Biochemist: The target is a DUF3577 domain-containing protein from Gammaproteobacteria.

Target sequence: MSKPTENTTTSSATAENNRYFNEYANGIGYLNSIREFGAEGKPERYAAQVSVIQGPADNVHYEYHDLVISSETVLGVVLEHREAIEAEDANVLIRFNMANPRAKAFIYKQGERAGELGAAIGGFLTRIHSMKINGELVYEDQRTFDDHEGTPQVANG

Starting binder: MLYRERKPFFWIRERVKGGEYVALFYDEGDYIVALLYYVDDDGNESPDIVIEFPPDYDPVDFVFSFDRYRKLL

In silico complex, binder last:
């Protein structure tokens, strides 16, 4: 008569082998534009262009970010305010989280900077803590903890 | 060429005040073609800009470069 002493280890050894490593960042920046994109047979996706504020408050500089909107919560907020975000001269300020920053380099082919090397940060826009449009608070996330919604998880091949 | 009559395998749209920028991607086998244009709210369209890429180019990378290309229009 065999005696199974432990039945809690219906172990997901496969799940452990599918671990996903993520890097997280947060910041404050201006949300400048929204891009839609998609492929045949796949749902459309969105990306946000964010000019992230860095440096001392009386001498700031901006770092250009292109972030895929991977959280359904974030997407809902952005689409709700899309007309205001896309208005010319709109001032849209967000406090946000992102995941998996990745450096992107390019060469300007036209304009005043033609021939110059440019750079931007890619990644995933995972949370908007607050959004102000032209100085007015229009959205604030009431969650008290970070839940990394929209970041890559265990692969589900 | 009549690219717009073909179904693209990938697309990008960016809405701005007054109109929309569009990029459409077509697989030609030995290369990929991106067709870039602007259409205003009245339906008037810019001339197309045609860009060729290697056959293994990932059009998602164009999403990150889109601001640079749309300035050509």
């Amino acid at each position: 008569m065999s005696k199974p002493t432990e039945n809690t280890t219906t172990s997901s050894a496969t799940a452990e082998n599918n671990r996903y490593f993520n890097e997280y960042a947060n910041g404050i920046g201006y949300l400048n534009s929204i891009r839609e994109f998609g492929a045949e047979g796949k749902p459309e996706r969105y990306a946000a262009q964010v000019s992230v504020i860095q440096g001392p408050a009386d001498n700031v500089h901006y770092e250009y970010h292109d972030l895929v909107i991977s959280s359904e919560t974030v997407l809902g907020v952005v689409l709700e305010h899309r007309e205001a975000i896309e208005a010319e001269d709109a001032n849209v300020l967000i406090r946000f989280n992102m995941a998996n920053p990745r450096a992107k380099a390019f060469i300007y082919k036209q304009g005043e900077r033609a021939g110059e090397l440019g750079a931007a940060i890619g990644g995933f826009l995972t949370r908007i803590h607050s959004m102000k449009i032209n100085g007015e608070l229009v959205y604030e996330d009431q969650r008290t903890f970070d839940d990394h919604e929209g970041t890559p998880q265990v692969a589900n091949g | 060429m009549l690219y717009r009559e073909r179904k693209p395998f990938f697309w990008i749209r960016e809405r701005v005040k007054g109109g929309e920028y569009v990029a459409l991607f077509y697989d030609e086998g030995d290369y990929i073609v991106a067709l870039l244009y602007y259409v205003d709210d009245d339906g008037n369209e810019s001339p197309d800009i045609v860009i060729e890429f290697p056959p293994d180019y990932d059009p998602v990378d164009f999403v990150f470069s889109f601001d640079r290309y749309r300035k050509l229009l």

Structures and binding outcomes here are all predicted by computation, not measured.

Should W11Y/K17Q/F64N be avoided?

Structural biologist: No, it boosts predicted binding and becomes the template, the design to beat. Binder Tyr11 keeps tryptophan's backbone pairing with target Gly38 and packing along Glu36 to Gly38, trading contact with Glu44 for a hydrogen bond to Glu36. Binder Gln17 hydrogen-bonds to the target's Glu88 backbone, where lysine only packed. Binder Asn64 touches target Asp66 but loses Lys104. No single replacement can take the credit.

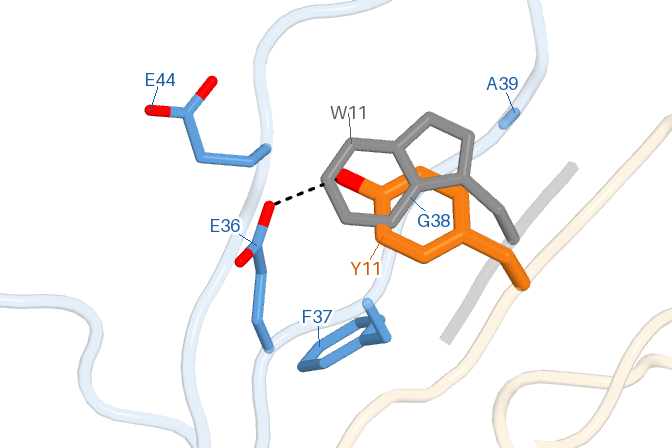
W11Y beside target Glu36, Phe37, Gly38 and Glu44, with the old side chain gray, the new one orange and target residues blue. Throughout, dashed lines are the polar contacts of just the one model drawn; a bond that most other predictions lack is treated as absent in the text.

Biochemist: How does L72Q alter the interaction?

Structural biologist: The modelled interaction is about the same, so the template stays. Near the binder's C-terminus, glutamine keeps leucine's contact with target Gly111 but not Gln110, suggesting that this packing matters little.

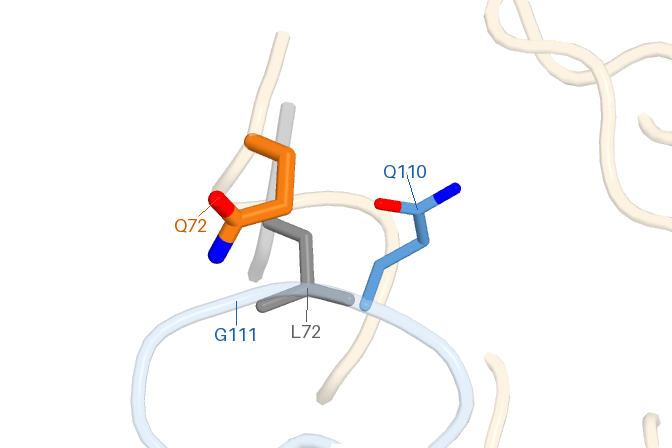
L72Q with target Gln110 and Gly111.

Biochemist: Does V63T improve affinity?

Structural biologist: No, predicted affinity drops sharply. Threonine on the binder's helix keeps the backbone hydrogen bond to target Arg35 and adds a bond to Asp66, but loses valine's packing on Phe37. Binder Arg68 also loses a salt bridge to that aspartate. Nonpolar contact with the ring seems worth more than the new bond.

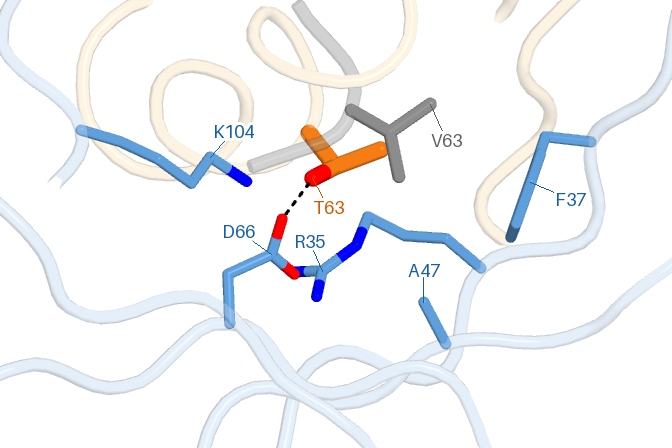
V63T with target Arg35, Phe37 and Asp66.

Biochemist: Does P8A/F10K/F66Y bind more tightly than the template?

Structural biologist: No, predicted binding is far weaker, with no reliable placement of the binder. In the template, binder Pro8 grazes target Glu40, Phe10 lies against Phe37, Gly38 and Ala39, and Phe66 rests on Arg35. Lysine facing that nonpolar stretch is a plausible cause, but it is not isolated.

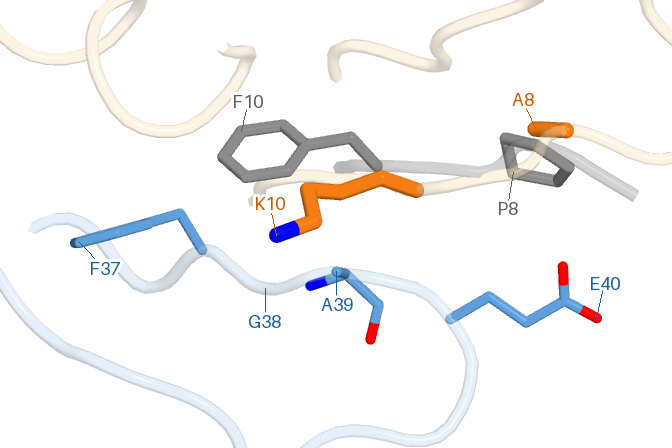
P8A and F10K, laid onto the template's pose, with target Phe37, Gly38, Ala39 and Glu40.

Biochemist: Should F9Y be avoided?

Structural biologist: Not necessarily; it is predicted to be neutral, and the template stands. Either residue pairs with target Glu40 through its backbone, which needs no particular ring.

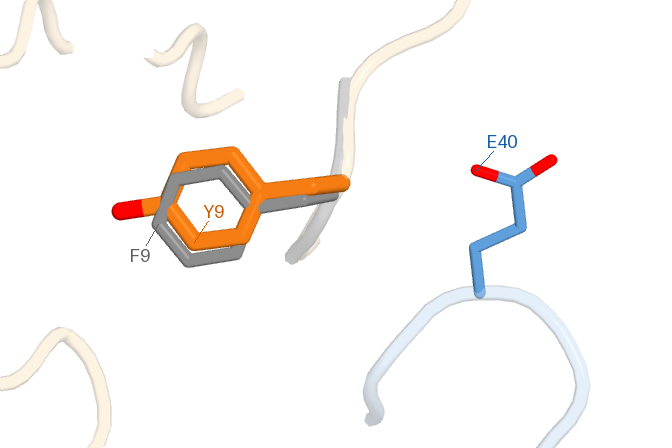
F9Y with target Glu40.

Biochemist: What does F9K/F10M/D67S do to the interaction?

Structural biologist: It greatly diminishes the predicted interaction, leaving the pose uncertain. The binder gives up both phenylalanines on the strand facing target Phe37 to Glu40, plus an aspartate that bonds to target Gln49. Losing Phe10 recurs here, though the blame cannot be divided.

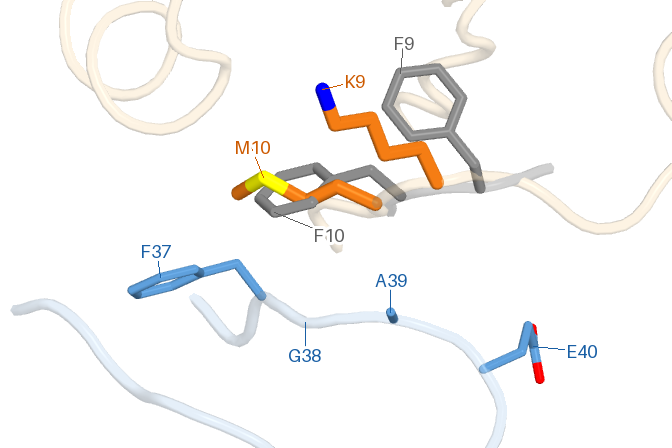
F9K and F10M with target Phe37, Gly38, Ala39 and Glu40.

Biochemist: Tell me whether Y11N improves affinity.

Structural biologist: No, computed affinity falls steeply, and no dependable pose emerges. Asparagine can hydrogen-bond, but is probably too small to cover target Glu36 to Gly38 as the tyrosine ring does.

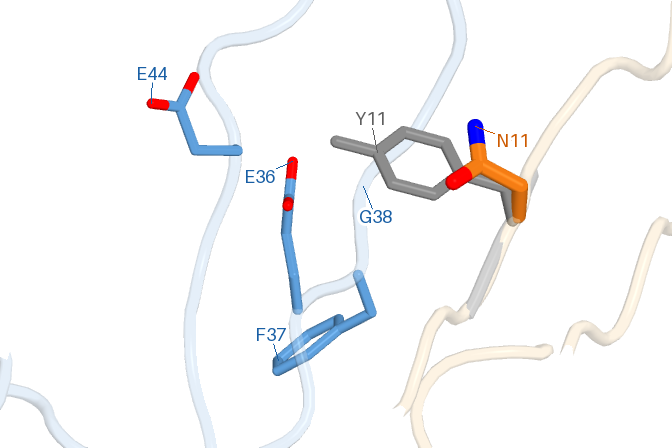
Y11N, laid onto the template's pose, with target Glu36, Phe37 and Gly38.

Biochemist: Is N64F a tighter binder than the template?

Structural biologist: Yes, it is predicted to bind more tightly and becomes the template. The restored phenylalanine packs on target Lys104 as well as Asp66, probably using the hydrocarbon part of the lysine. The first design's gain therefore likely came from W11Y, K17Q or both.

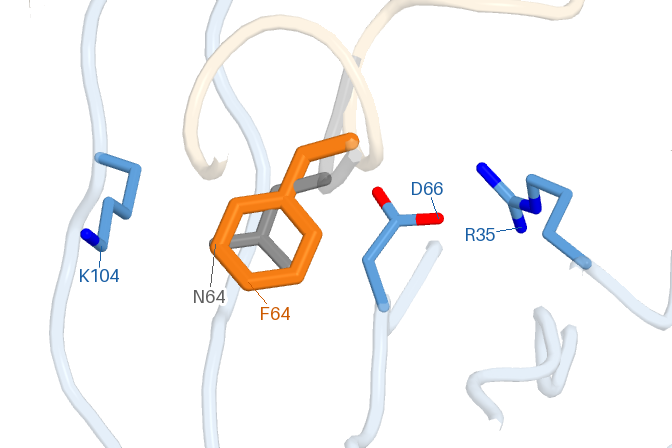
N64F with target Asp66 and Lys104.

Biochemist: Is D67K one to avoid?

Structural biologist: No, it boosts predicted binding greatly, and this is the new template. The aspartate on the binder's helix only brushed target Gln49, whereas lysine hydrogen-bonds to both Gln49 and Asn32. Its reach and donor group seem to suit those amides, and removing a negative charge near target Asp66 may help.

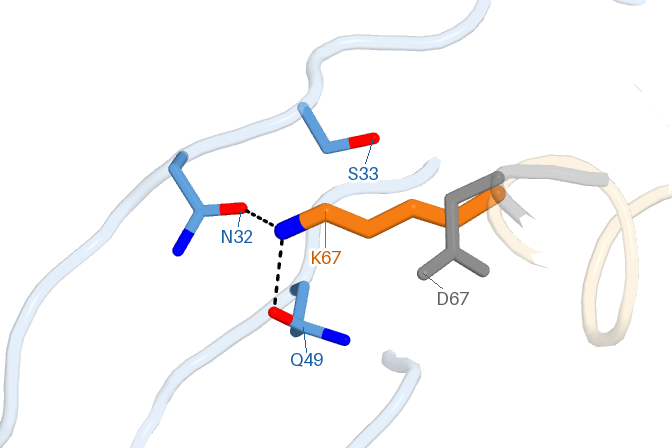
D67K with target Asn32 and Gln49.

Biochemist: State how E14L alters the interaction.

Structural biologist: The modelled interaction is much diminished. Leucine on the binder's strand still packs on target Ser33 and Arg35, but cannot make glutamate's hydrogen bond to Ser33 or complement the arginine's charge. Binder Phe64 and Phe66 also lose contacts, so the damage seems to spread.

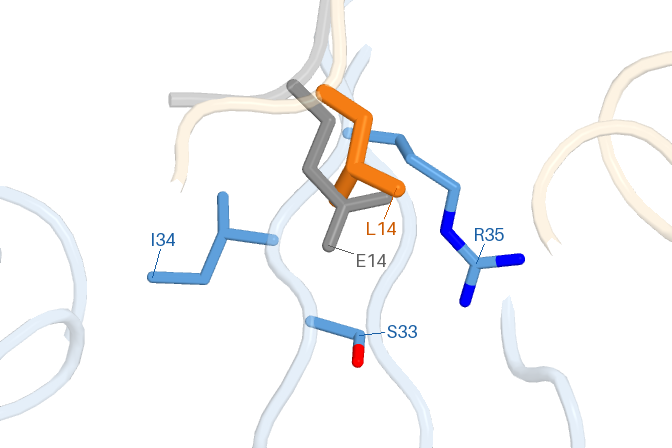
E14L with target Ser33 and Arg35.

Biochemist: Does affinity improve with Y69G?

Structural biologist: No, it is predicted to drop heavily. Binder Tyr69 packs on target Lys109, while glycine merely skims that loop, and binder Lys67 loses its bond to target Gln49. Glycine may also loosen the helix.

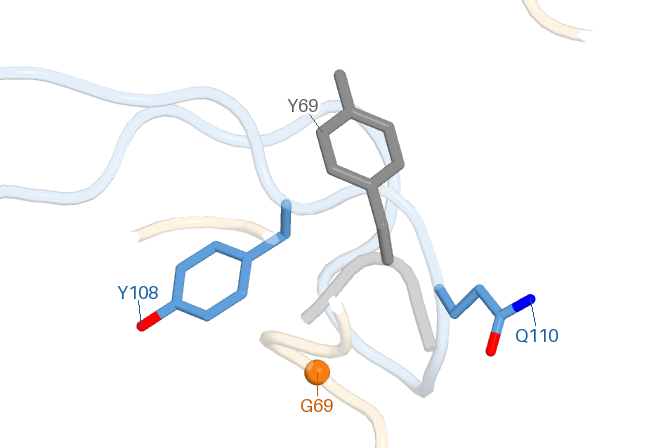
Y69G, with the old binder laid onto the new pose, beside target Tyr108 and Gln110.

Biochemist: Does K7R/F10W/R70L hold the target more tightly than the template?

Structural biologist: No, computed binding is far weaker. Binder Arg7 keeps the salt bridge to target Glu40, Trp10 covers the same residues as phenylalanine, and position 70 has no lasting contact either way. However, binder Lys67 loses both hydrogen bonds. The bulkier tryptophan might shift the fit, but that is not isolated.

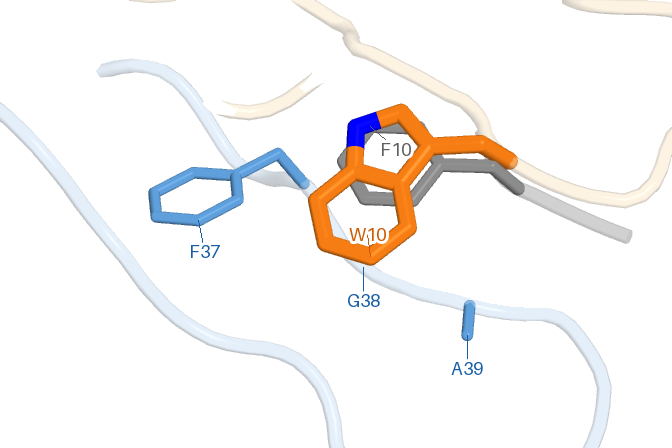
F10W with target Phe37, Gly38 and Ala39.

Biochemist: Should R68H be avoided?

Structural biologist: Not necessarily; the prediction is neutral, so the template is unchanged. Arginine packs on target Phe106 and Tyr108. Histidine loses Phe106 but adds a hydrogen bond to Tyr108, apparently an even trade.

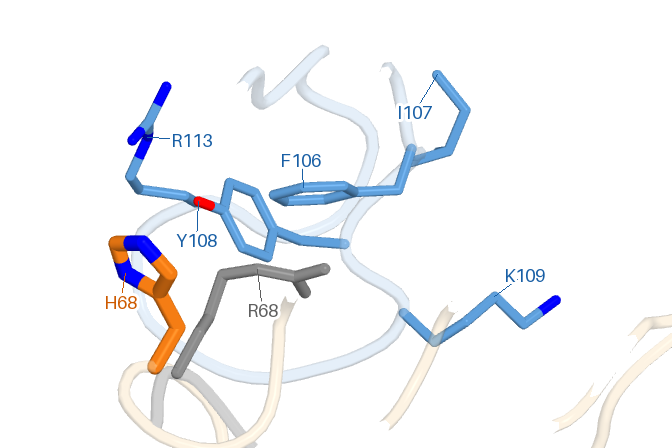
R68H with target Phe106 and Tyr108.

Biochemist: How does K7R alone alter the interaction?

Structural biologist: It leaves the predicted interaction essentially unaltered and is not kept. Arginine in this binder loop packs on target Glu40, here without lysine's salt bridge, so that bridge seems dispensable. The earlier triple's loss points more toward F10W or R70L.

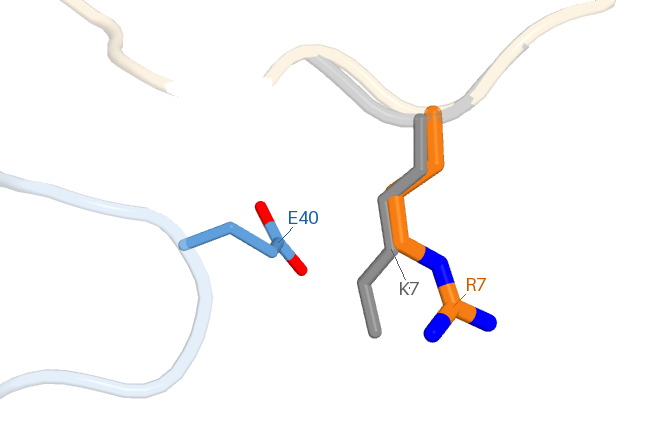
K7R with target Glu40.

Biochemist: Tell me whether Y11D improves affinity.

Structural biologist: No, predicted affinity plunges, and the binder has no trustworthy pose. Like asparagine, aspartate lacks the ring that lies along the target's strand, and its charge may also repel target Glu36.

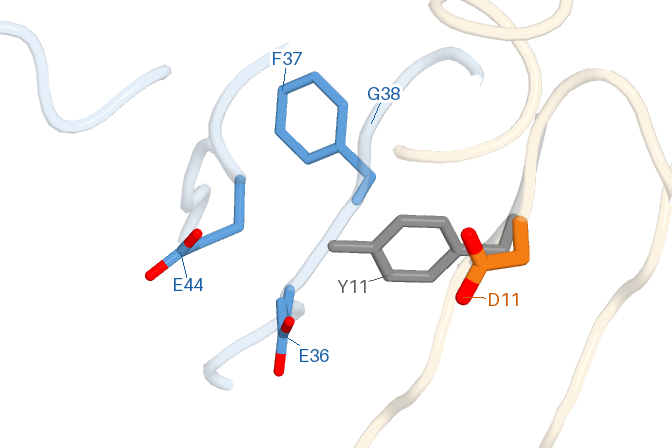
Y11D, laid onto the template's pose, with target Glu36, Phe37 and Gly38.

Biochemist: Does E14H bind more tightly than the template?

Structural biologist: No, modelled binding is weaker. Histidine keeps the packing but hydrogen-bonds to target Glu86 instead of Ser33, while binder Arg15 and Gln17 lose their packing on target Glu86 and Glu88. As with leucine, the missing Ser33 bond may matter.

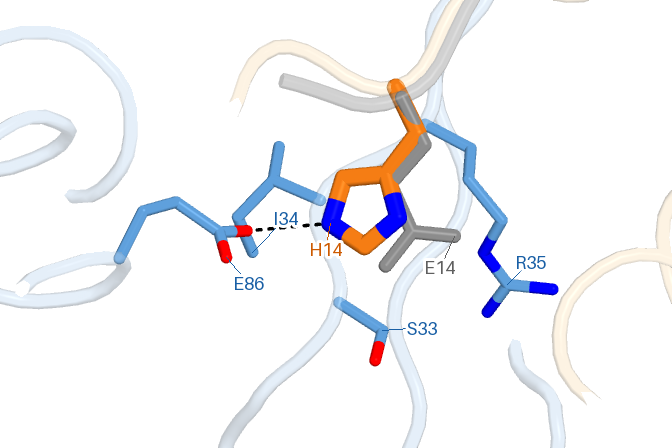
E14H with target Ser33, Arg35 and Glu86.

Biochemist: Should I51L be avoided?

Structural biologist: Not necessarily; predicted binding holds steady, as does the template. Isoleucine, on another binder strand, scarcely meets target Lys109 and Gln110, and leucine makes no lasting contact, so little seems at stake.

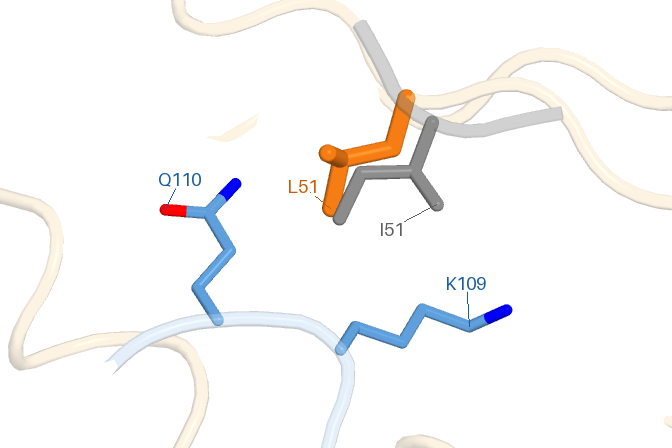
I51L with target Lys109 and Gln110.

Biochemist: State how K7Q/E14D/Y69E alters the interaction.

Structural biologist: The predicted interaction is greatly diminished. Binder Gln7 loses the salt bridge to target Glu40, and the shorter Asp14 touches Arg35 but misses Ser33. Binder Glu69 still packs on target Lys109 and gains bonds to that loop's backbone, but Lys67 loses Gln49. The result fits a need for the Ser33 bond without singling it out.

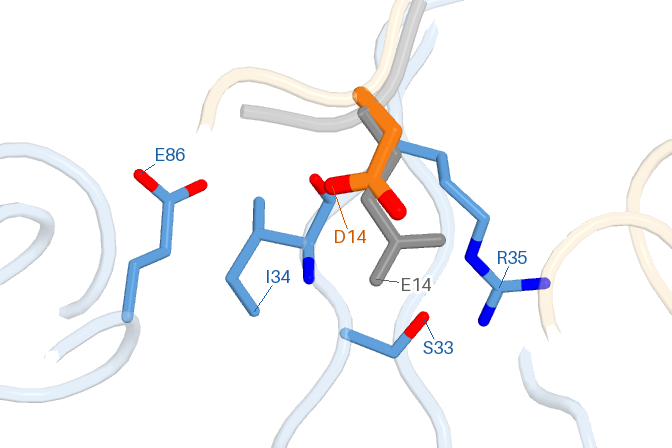
E14D with target Ser33 and Arg35.

Biochemist: Does F10Y improve affinity?

Structural biologist: No, computed affinity drops. Tyrosine packs on target Phe37, Gly38 and Ala39 just as phenylalanine does, so the contacts do not explain it. The hydroxyl may suit this nonpolar spot poorly.

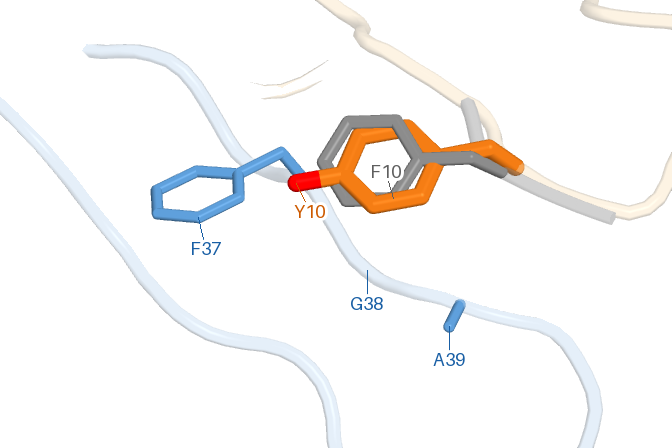
F10Y with target Phe37, Gly38 and Ala39.

Biochemist: Which design is best overall?

Structural biologist: The template carrying W11Y/K17Q/D67K, with Phe64 restored. It has a confidently modelled interface and is predicted to bind far better than the starting binder.

Final sequence: MLYRERKPFFYIRERVQGGEYVALFYDEGDYIVALLYYVDDDGNESPDIVIEFPPDYDPVDFVFSFKRYRKLL

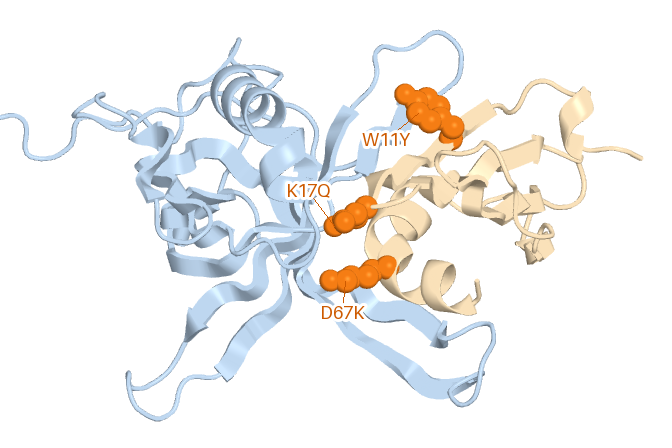
The final complex, with the target pale blue, the binder pale orange and side chains that differ from the start as orange spheres.

Biochemist: What does this target want from a binder?

Structural biologist: The predictions favor a strand that pairs its backbone with target Glu36, Gly38 and Glu40. On that strand they favor phenylalanine at binder position 10, a large aromatic such as tyrosine at 11, and glutamate at 14 to reach target Ser33.

On the binder's helix they favor Val63 against target Phe37, Phe64 against Asp66 and Lys104, and Tyr69 against Lys109. The largest predicted gain from one replacement comes from Lys67, bonding to target Asn32 and Gln49.

Binder positions 7, 9, 51, 68 and 72 tolerate the single replacements tried. The predictions argue against small polar residues at 11, added hydroxyls at 10 or 63, glycine at 69, and changes that cost Glu14 or Lys67 their hydrogen bonds.